Scientist: The target is aspartate 1-decarboxylase from an unclassified Candidatus Omnitrophota bacterium: MLRMMCKSKIQKARITKTKLYYEGSIGVDKKILEASNIYPNEIVQVLNLNNGSRLETYVIEEEENSGEIALYGPAARMGQVGDVIIIISRAMVEAKEVQNLKTKVVYVDDNNKIITK

The starting nanobody, numbered sequentially along its chain, is: QVQLVESGGGLVQAGGSLRLSCAASGLDDDIRAMAWFRRAPGKEREFVAAIGLRNDNTYYADSVKGRFTISRDHAKNTVSLQMNSLRPEDTAVYYCAAKDTGRGSDLYDEEKYEYWGQGTRVTVSA

This is the structural model for those sequences.
């Protein structure tokens, strides 16, 4: 039996850009993607703390160390610059392997810089 | 309205140097990258250099690496191209361009740049 599990999440990133008439869905700083084990074209959930919206879209890569978190295309209707979001990546995991899953959580500061614990 | 104005072009002898400047006006804080492209007579426009405005990462065409340096004035949205060790094959019209997205893979692609200057001519004599 497969279970849909939270593989990784990015905690409380701030949206830095919206662009309605553009390709793509959510742009994320490459450094954050690497730290969270999220790949370009991976489908993620985006949860907005400011307005309560939830959406699914695919990830595109933004410049390393730019702090960019961008909503492109239809996703741009689901938030605005300054909104705080959580990004969740999921995986299908065999039930017997669930206890071995270690969810990766990435925290960022107000400038979308990764916080070292 | 976004306007990009290049300056600093001219005639220079091979081995010489020029500094191009691009003054931007009408930009808001949404611009993410600025770049230089060039068009030699009878050729297609080609990428020269770019700079990411959020991180100051720089990018160069192989043909200019080690000779050209892109930089920006922190007074915002103004970029320069220092061109050293110029060769006759560097003769071209140089264009400043800007884009409002910061995707690193898109920095080389002229079709991704929304704003363009009119160009400044650089002639390098043998």
């Amino acid at each position: 039996m497969l279970r849909m599990m939270c593989k990784s999440k990015i905690q409380k990133a701030r949206i830095t850009k919206t662009k309605l008439y553009y390709e793509g869905s959510i742009g994320v700083d490459k450094k954050i993607l690497e730290a969270s084990n999220i790949y370009p074209n991976e489908i993620v959930q985006v949860l907005n703390l400011n307005n309560g919206s939830r959406l699914e879209t695919y990830v595109i890569e933004e410049e390393e160390n730019s702090g960019e978190i961008a909503l492109y295309g239809p996703a741009a209707r689901m938030g605005q610059v300054g909104d705080v979001i959580i990004i969740i990546s999921r995986a299908m995991v065999e039930a017997k392997e669930v206890q071995n899953l270690k969810t990766k959580v990435v925290y960022v500061d107000d400038n979308n810089k990764i916080i070292t614990k | 309205q976004v306007q990009l104005v290049e300056s600093g072009g001219g005639l220079v002898q091979a081995g010489g140097s020029l500094r191009l400047s691009c003054a931007a006006s009408g930009l808001d804080d949404d611009i993410r990258a600025m770049a230089w492209f060039r068009r030699a007579p009878g050729k297609e426009r080609e990428f020269v250099a770019a700079i990411g405005l959020r991180n100051d990462n720089t990018y160069y065409a192989d043909s200019v690496k080690g000779r050209f340096t892109i930089s920006r004035d922190h007074a915002k949205n103004t970029v320069s191209l220092q061109m050293n060790s110029l060769r006759p094959e560097d003769t071209a019209v140089y264009y400043c361009a800007a884009k409002d997205t910061g995707r690193g893979s898109d920095l080389y692609d002229e079709e991704k740049y929304e704003y363009w200057g009119q160009g400044t001519r650089v002639t390098v004599s043998a």

Colleague: Every structure and binding outcome we discuss is a computed prediction, with no laboratory measurement behind it.

Scientist: Real talk, is D56G in the binder's CDR2 bad news for binding?

Colleague: No, the prediction is neutral, so the starting design remains the incumbent. Neither Asp56 nor its glycine replacement makes a lasting contact with the target. Elsewhere, binder Asp106 loses its hydrogen bond to target Tyr22, at no apparent cost.

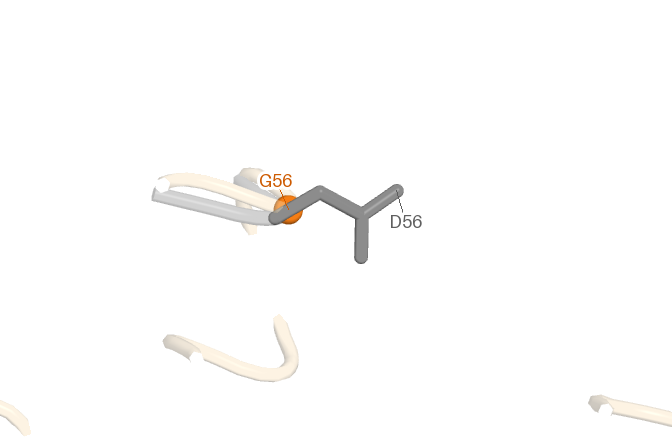
D56G, with the old side chain gray and the new orange; target residues, blue in close-ups, are too distant to appear here. These views use one predicted model apiece and draw its polar contacts as dashes; the text goes by what most predictions agree on, which may be fewer bonds.

Scientist: How does the R54T mutant, also in CDR2, stack up against the incumbent?

Colleague: Far behind it in predicted binding. Arg54 lies against target Ser66 and hydrogen-bonds to its backbone. Threonine still touches Ser66 but loses the bond, probably because it is too short to reach. Binder Arg103 also stops packing against target Tyr22.

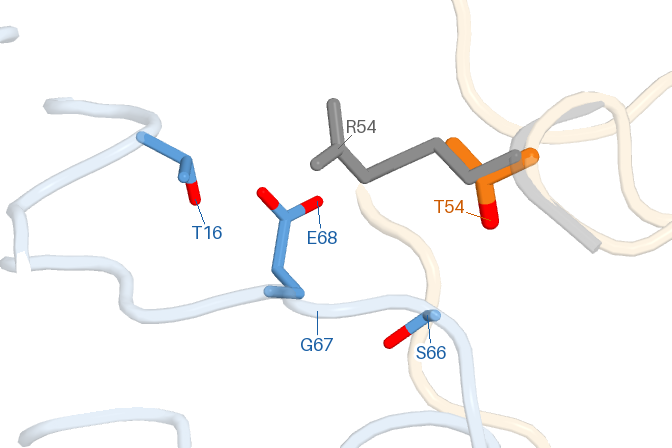
R54T beside target Thr16, Ser66, Gly67 and Glu68.

Scientist: Is R54H a tighter or a looser binder than the incumbent?

Colleague: Much looser, as modelled. The mutant has no reliable placement on the target, so I can't describe its contacts. Both replacements can form hydrogen bonds, which suggests that arginine's reach toward the target's Ser66 backbone, or its positive charge, is what matters. Arg54 stays.

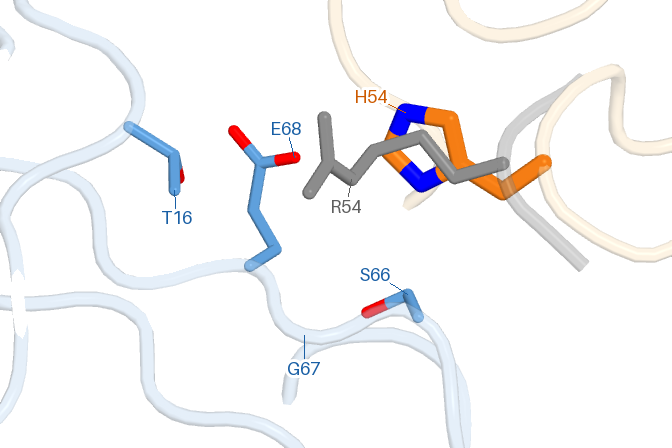
R54H with target Thr16, Ser66, Gly67 and Glu68.

Scientist: Is D100W in CDR3 bad news?

Colleague: Yes, predicted binding suffers badly. Asp100 makes a backbone hydrogen bond to target Lys17, and it packs against and forms a salt bridge with target Lys19. With tryptophan, no trustworthy pose emerges. A bulky, uncharged ring is presumably a poor substitute for an acid beside these lysines.

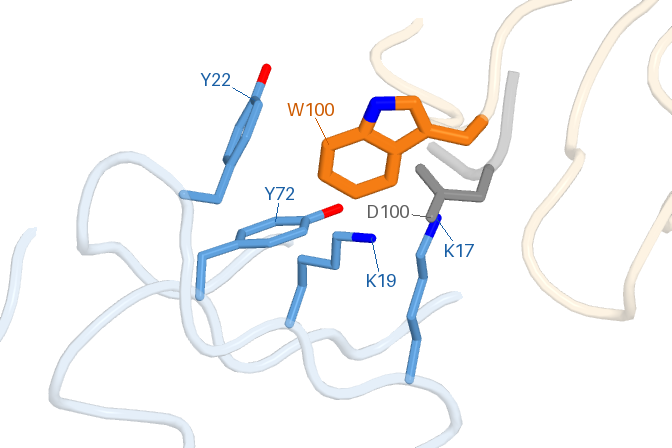
D100W among target Lys17, Lys19, Tyr22 and Tyr72.

Scientist: Where does R32N in CDR1 stand against the incumbent?

Colleague: Far behind in the prediction. Arg32 hydrogen-bonds to the backbone of target Thr16 and rests against target Glu68 in a salt bridge. The mutant's docking is too uncertain to read, but short, neutral asparagine probably can't do both jobs. That seems to outweigh any relief from removing a positive charge near target Lys17.

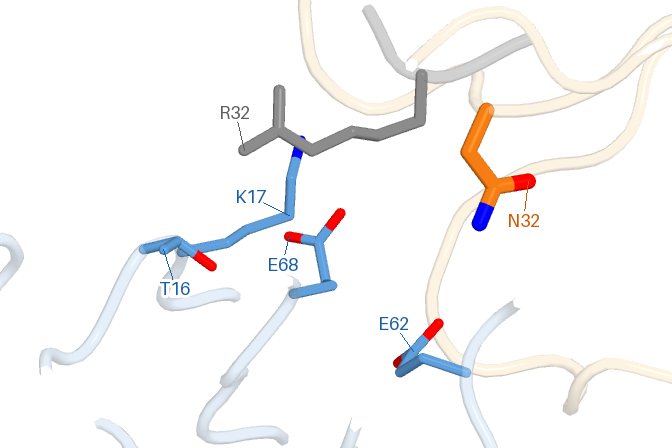
R32N near target Thr16, Lys17, Glu62 and Glu68.

Scientist: Does N55G in CDR2 make a tighter or a looser binder?

Colleague: Tighter, by prediction, and it becomes the incumbent. Asn55 hydrogen-bonds to the backbone of target Glu64, whereas Gly55 uses its own backbone to bond to target Glu63. The backbones of binder Asp56 and Asn57 now bond to Glu63 too, as does the Asn57 side chain, while binder Tyr59 loses its hydrogen bond and packing there. Glycine's flexibility may let the loop curl around the carboxylate.

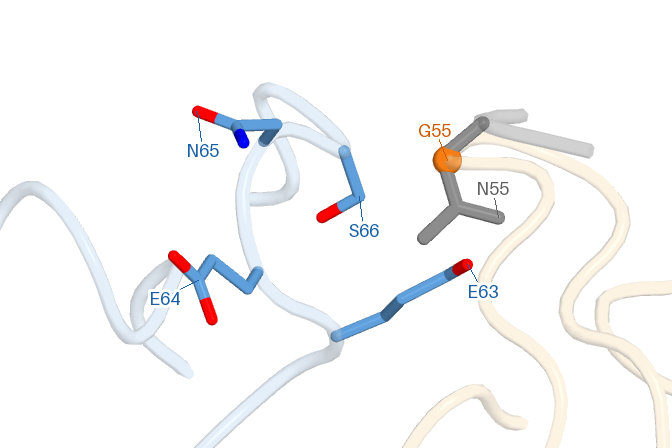
N55G alongside target Glu63, Glu64, Asn65 and Ser66.

Scientist: With N55G in place, is D56G bad news for binding?

Colleague: No, good news: predicted binding rises, and N55G/D56G is the new incumbent. Both Asp56 and Gly56 make a backbone hydrogen bond to target Glu63, so the contacts alone don't explain it. Now that this part of the loop sits against a glutamate, removing a negative charge or easing the turn may help. That would fit the same substitution being neutral when the position had no steady contact.

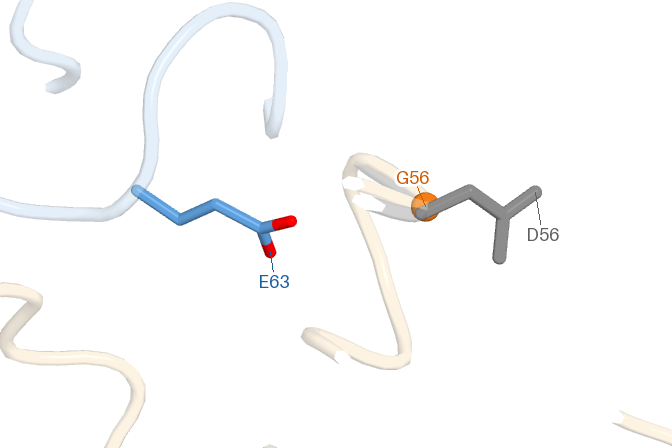
D56G next to target Glu63.

Scientist: How does G104Y in CDR3 compare with that incumbent?

Colleague: It falls far behind in computed binding. Gly104 only grazes target Glu61. Tyrosine packs against target Glu62 and Glu63, but the binder shifts. Binder Asp30 gains packing and a salt bridge with target Lys19, and binder Arg32 pairs with target Glu62 while losing its packing on Glu68. Binder Arg54 lets go of target Ser66. The ring seems to fit only by dislodging more useful contacts.

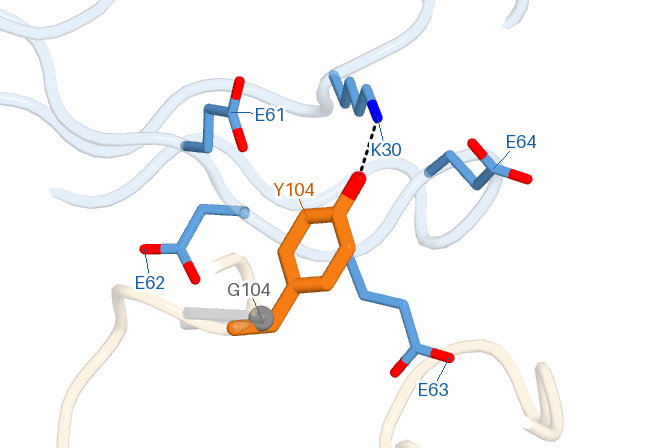
G104Y with target Lys30, Glu61, Glu62, Glu63 and Glu64.

Scientist: And G104I, tighter or looser than the incumbent?

Colleague: Tighter in the model, so it is carried forward with both CDR2 glycines. Where glycine offers almost no surface, Ile104 packs against target Lys30, Glu61, Glu62 and Glu63, and forms a backbone-to-backbone hydrogen bond with Glu61. Binder Thr101 gains a hydrogen bond to target Tyr22, and the backbone of binder Gly102 gains one to target Glu62. Charged side chains have nonpolar stems, and isoleucine is probably compact enough to nestle among them without the displacement seen with tyrosine.

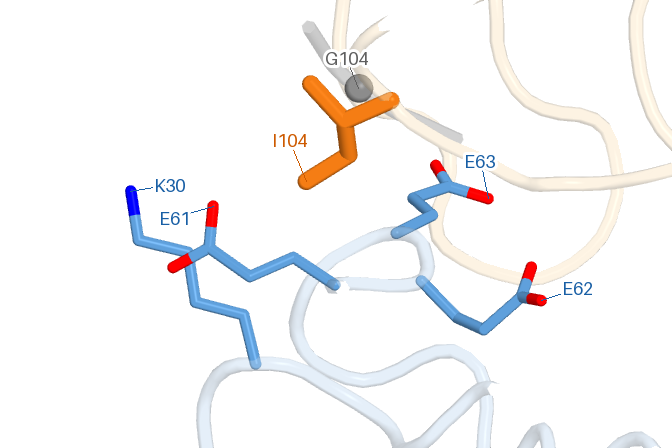
G104I with target Lys30, Glu61, Glu62 and Glu63.

Scientist: Frankly, does D28T in CDR1 hurt binding?

Colleague: No, it is predicted to be neutral, and the incumbent stands. Neither Asp28 nor threonine steadily engages the target, so the lost charge probably has little to act on.

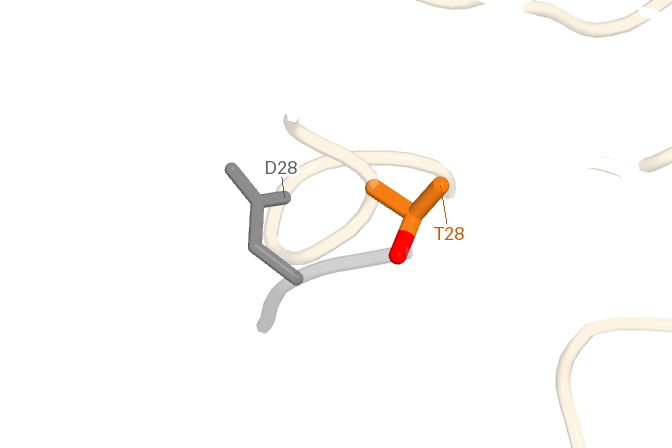
D28T, with no target residue near enough to be drawn.

Scientist: How does D100E measure up against the incumbent?

Colleague: Roughly level in predicted binding, so Asp100 stays. In the incumbent it forms salt bridges with target Lys17 and Lys19. Glutamate keeps the Lys19 bridge and the backbone hydrogen bond to Lys17, but loses the Lys17 bridge and the packing on Lys19, which binder Thr101 now touches. Set beside the tryptophan mutant, this suggests that an acid suits the site at either length.

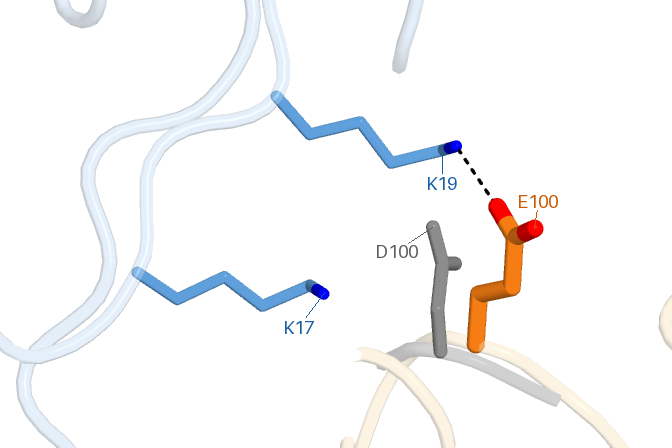
D100E beside target Lys17 and Lys19.

Scientist: Is the G102N mutant in CDR3 tighter or looser?

Colleague: Neither; its expected affinity about matches the incumbent's, and Gly102 is retained. Asparagine preserves the backbone pairing with target Glu63, adds hydrogen bonds to target Glu63 and Glu68, and packs against the latter. However, glycine's backbone bond to target Glu62 goes, and binder Thr101 comes off target Tyr72. The gains and losses may cancel.

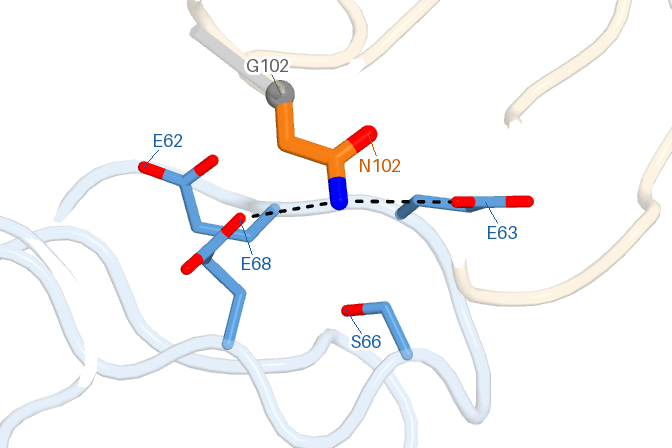
G102N among target Glu62, Glu63, Ser66 and Glu68.

Scientist: Back in CDR2, is N57Y bad news?

Colleague: No, predicted binding hardly moves, and the incumbent is unchanged. Both residues touch target Glu63 and bond to it through their backbones. Tyrosine gives up asparagine's side-chain hydrogen bonds to Glu63 and to the backbone of target Glu64, but it lies against Glu64, which may compensate.

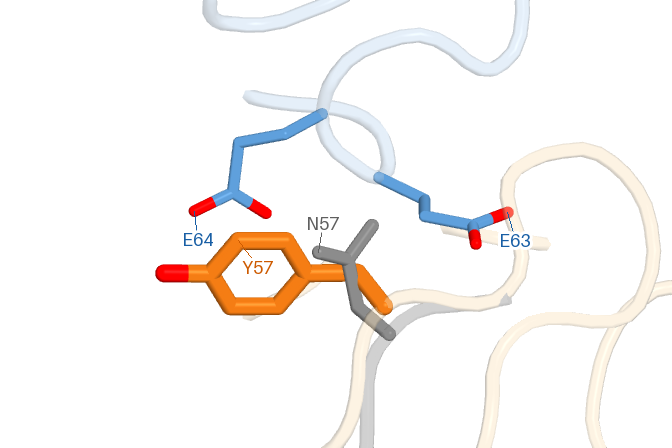
N57Y near target Glu63 and Glu64.

Scientist: How does N57R stack up, then?

Colleague: About level in the prediction, so Asn57 remains. Arginine loses the same side-chain hydrogen bonds and forms a salt bridge with target Glu64 instead. Asparagine, tyrosine and arginine all keep the backbone bond and packing with target Glu63, so those shared contacts may be what counts here.

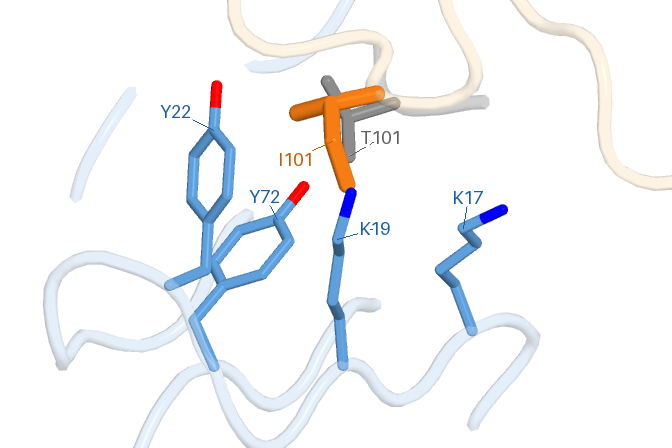
N57R near target Glu63 and Glu64.

Scientist: Does T101I in CDR3 tighten or loosen binding?

Colleague: Neither, as computed, and Thr101 stays. Isoleucine keeps the packing against target Tyr22 and Tyr72 and reaches target Lys19, but has no hydroxyl to bond to Tyr22. Binder Asp100 also loses its packing on Lys19, and binder Gly102 its backbone bond to target Glu62. Extra nonpolar contact seems only to offset those losses.

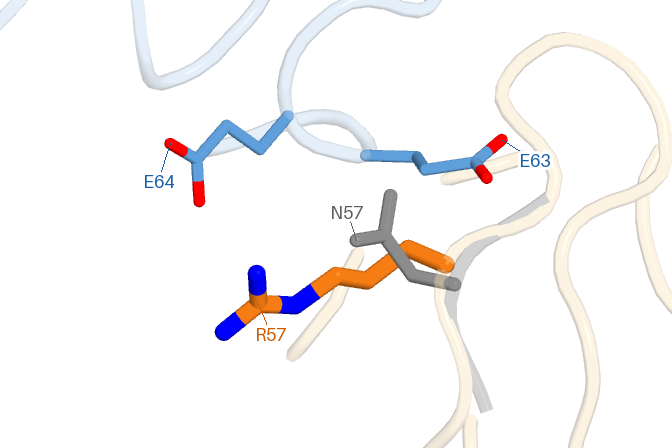
T101I among target Lys17, Lys19, Tyr22 and Tyr72.

Scientist: Is D106V, also in CDR3, bad news for binding?

Colleague: No, it's neutral news in the model, and the incumbent holds. Asp106 hydrogen-bonds to target Tyr22, while valine makes no persistent contact. Binder Thr101 loses its bond to Tyr22 as well, which suggests that hydrogen bonds to this tyrosine contribute little, perhaps because water can replace them.

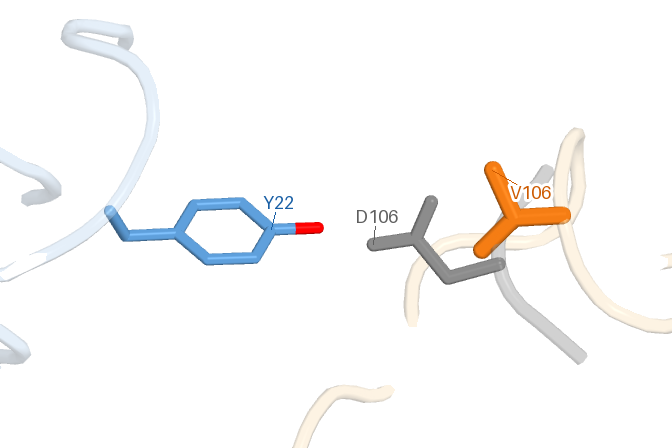
D106V beside target Tyr22.

Scientist: Which design ranks best overall?

Colleague: The N55G/D56G/G104I mutant, which is predicted to bind far better than the start and has a confidently modelled interface. Its sequence is: QVQLVESGGGLVQAGGSLRLSCAASGLDDDIRAMAWFRRAPGKEREFVAAIGLRGGNTYYADSVKGRFTISRDHAKNTVSLQMNSLRPEDTAVYYCAAKDTGRISDLYDEEKYEYWGQGTRVTVSA

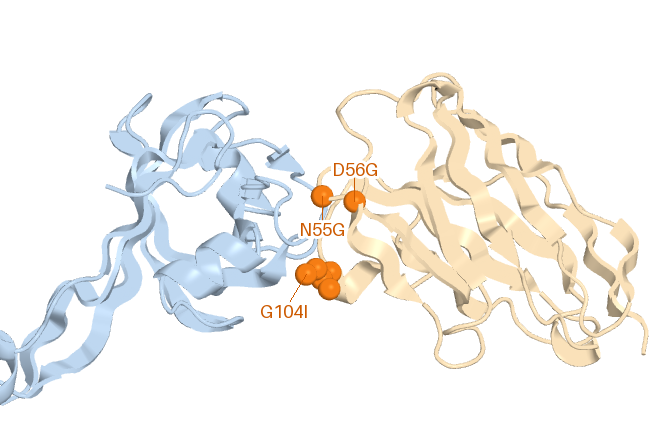
The whole final complex, with the target pale blue, the binder pale orange and the N55G/D56G/G104I substitutions as orange spheres.

Scientist: So what does this target want from a binder?

Colleague: The predictions favor backbone hydrogen bonds to the target's acidic stretch around Glu63. Glycines at binder positions 55 and 56 suit that arrangement, with Gly56 helping once Gly55 is present. At binder position 104 they favor a compact hydrophobic side chain, isoleucine, against target Lys30 and Glu61 through Glu63.

Around that core, they favor keeping binder Arg32 for target Thr16 and Glu68, binder Arg54 for target Ser66, and an acid at binder position 100 for target Lys17 and Lys19. Binder Arg103 and Lys112 also pair with target Glu23, and binder Glu114 with target Lys19, though no mutant tests their worth. Binder positions 28, 57, 101, 102 and 106 accept the substitutions tried without a predicted gain.

The changes to avoid, by these predictions, are shorter residues in place of Arg32 or Arg54, and large aromatic rings at binder positions 100 or 104.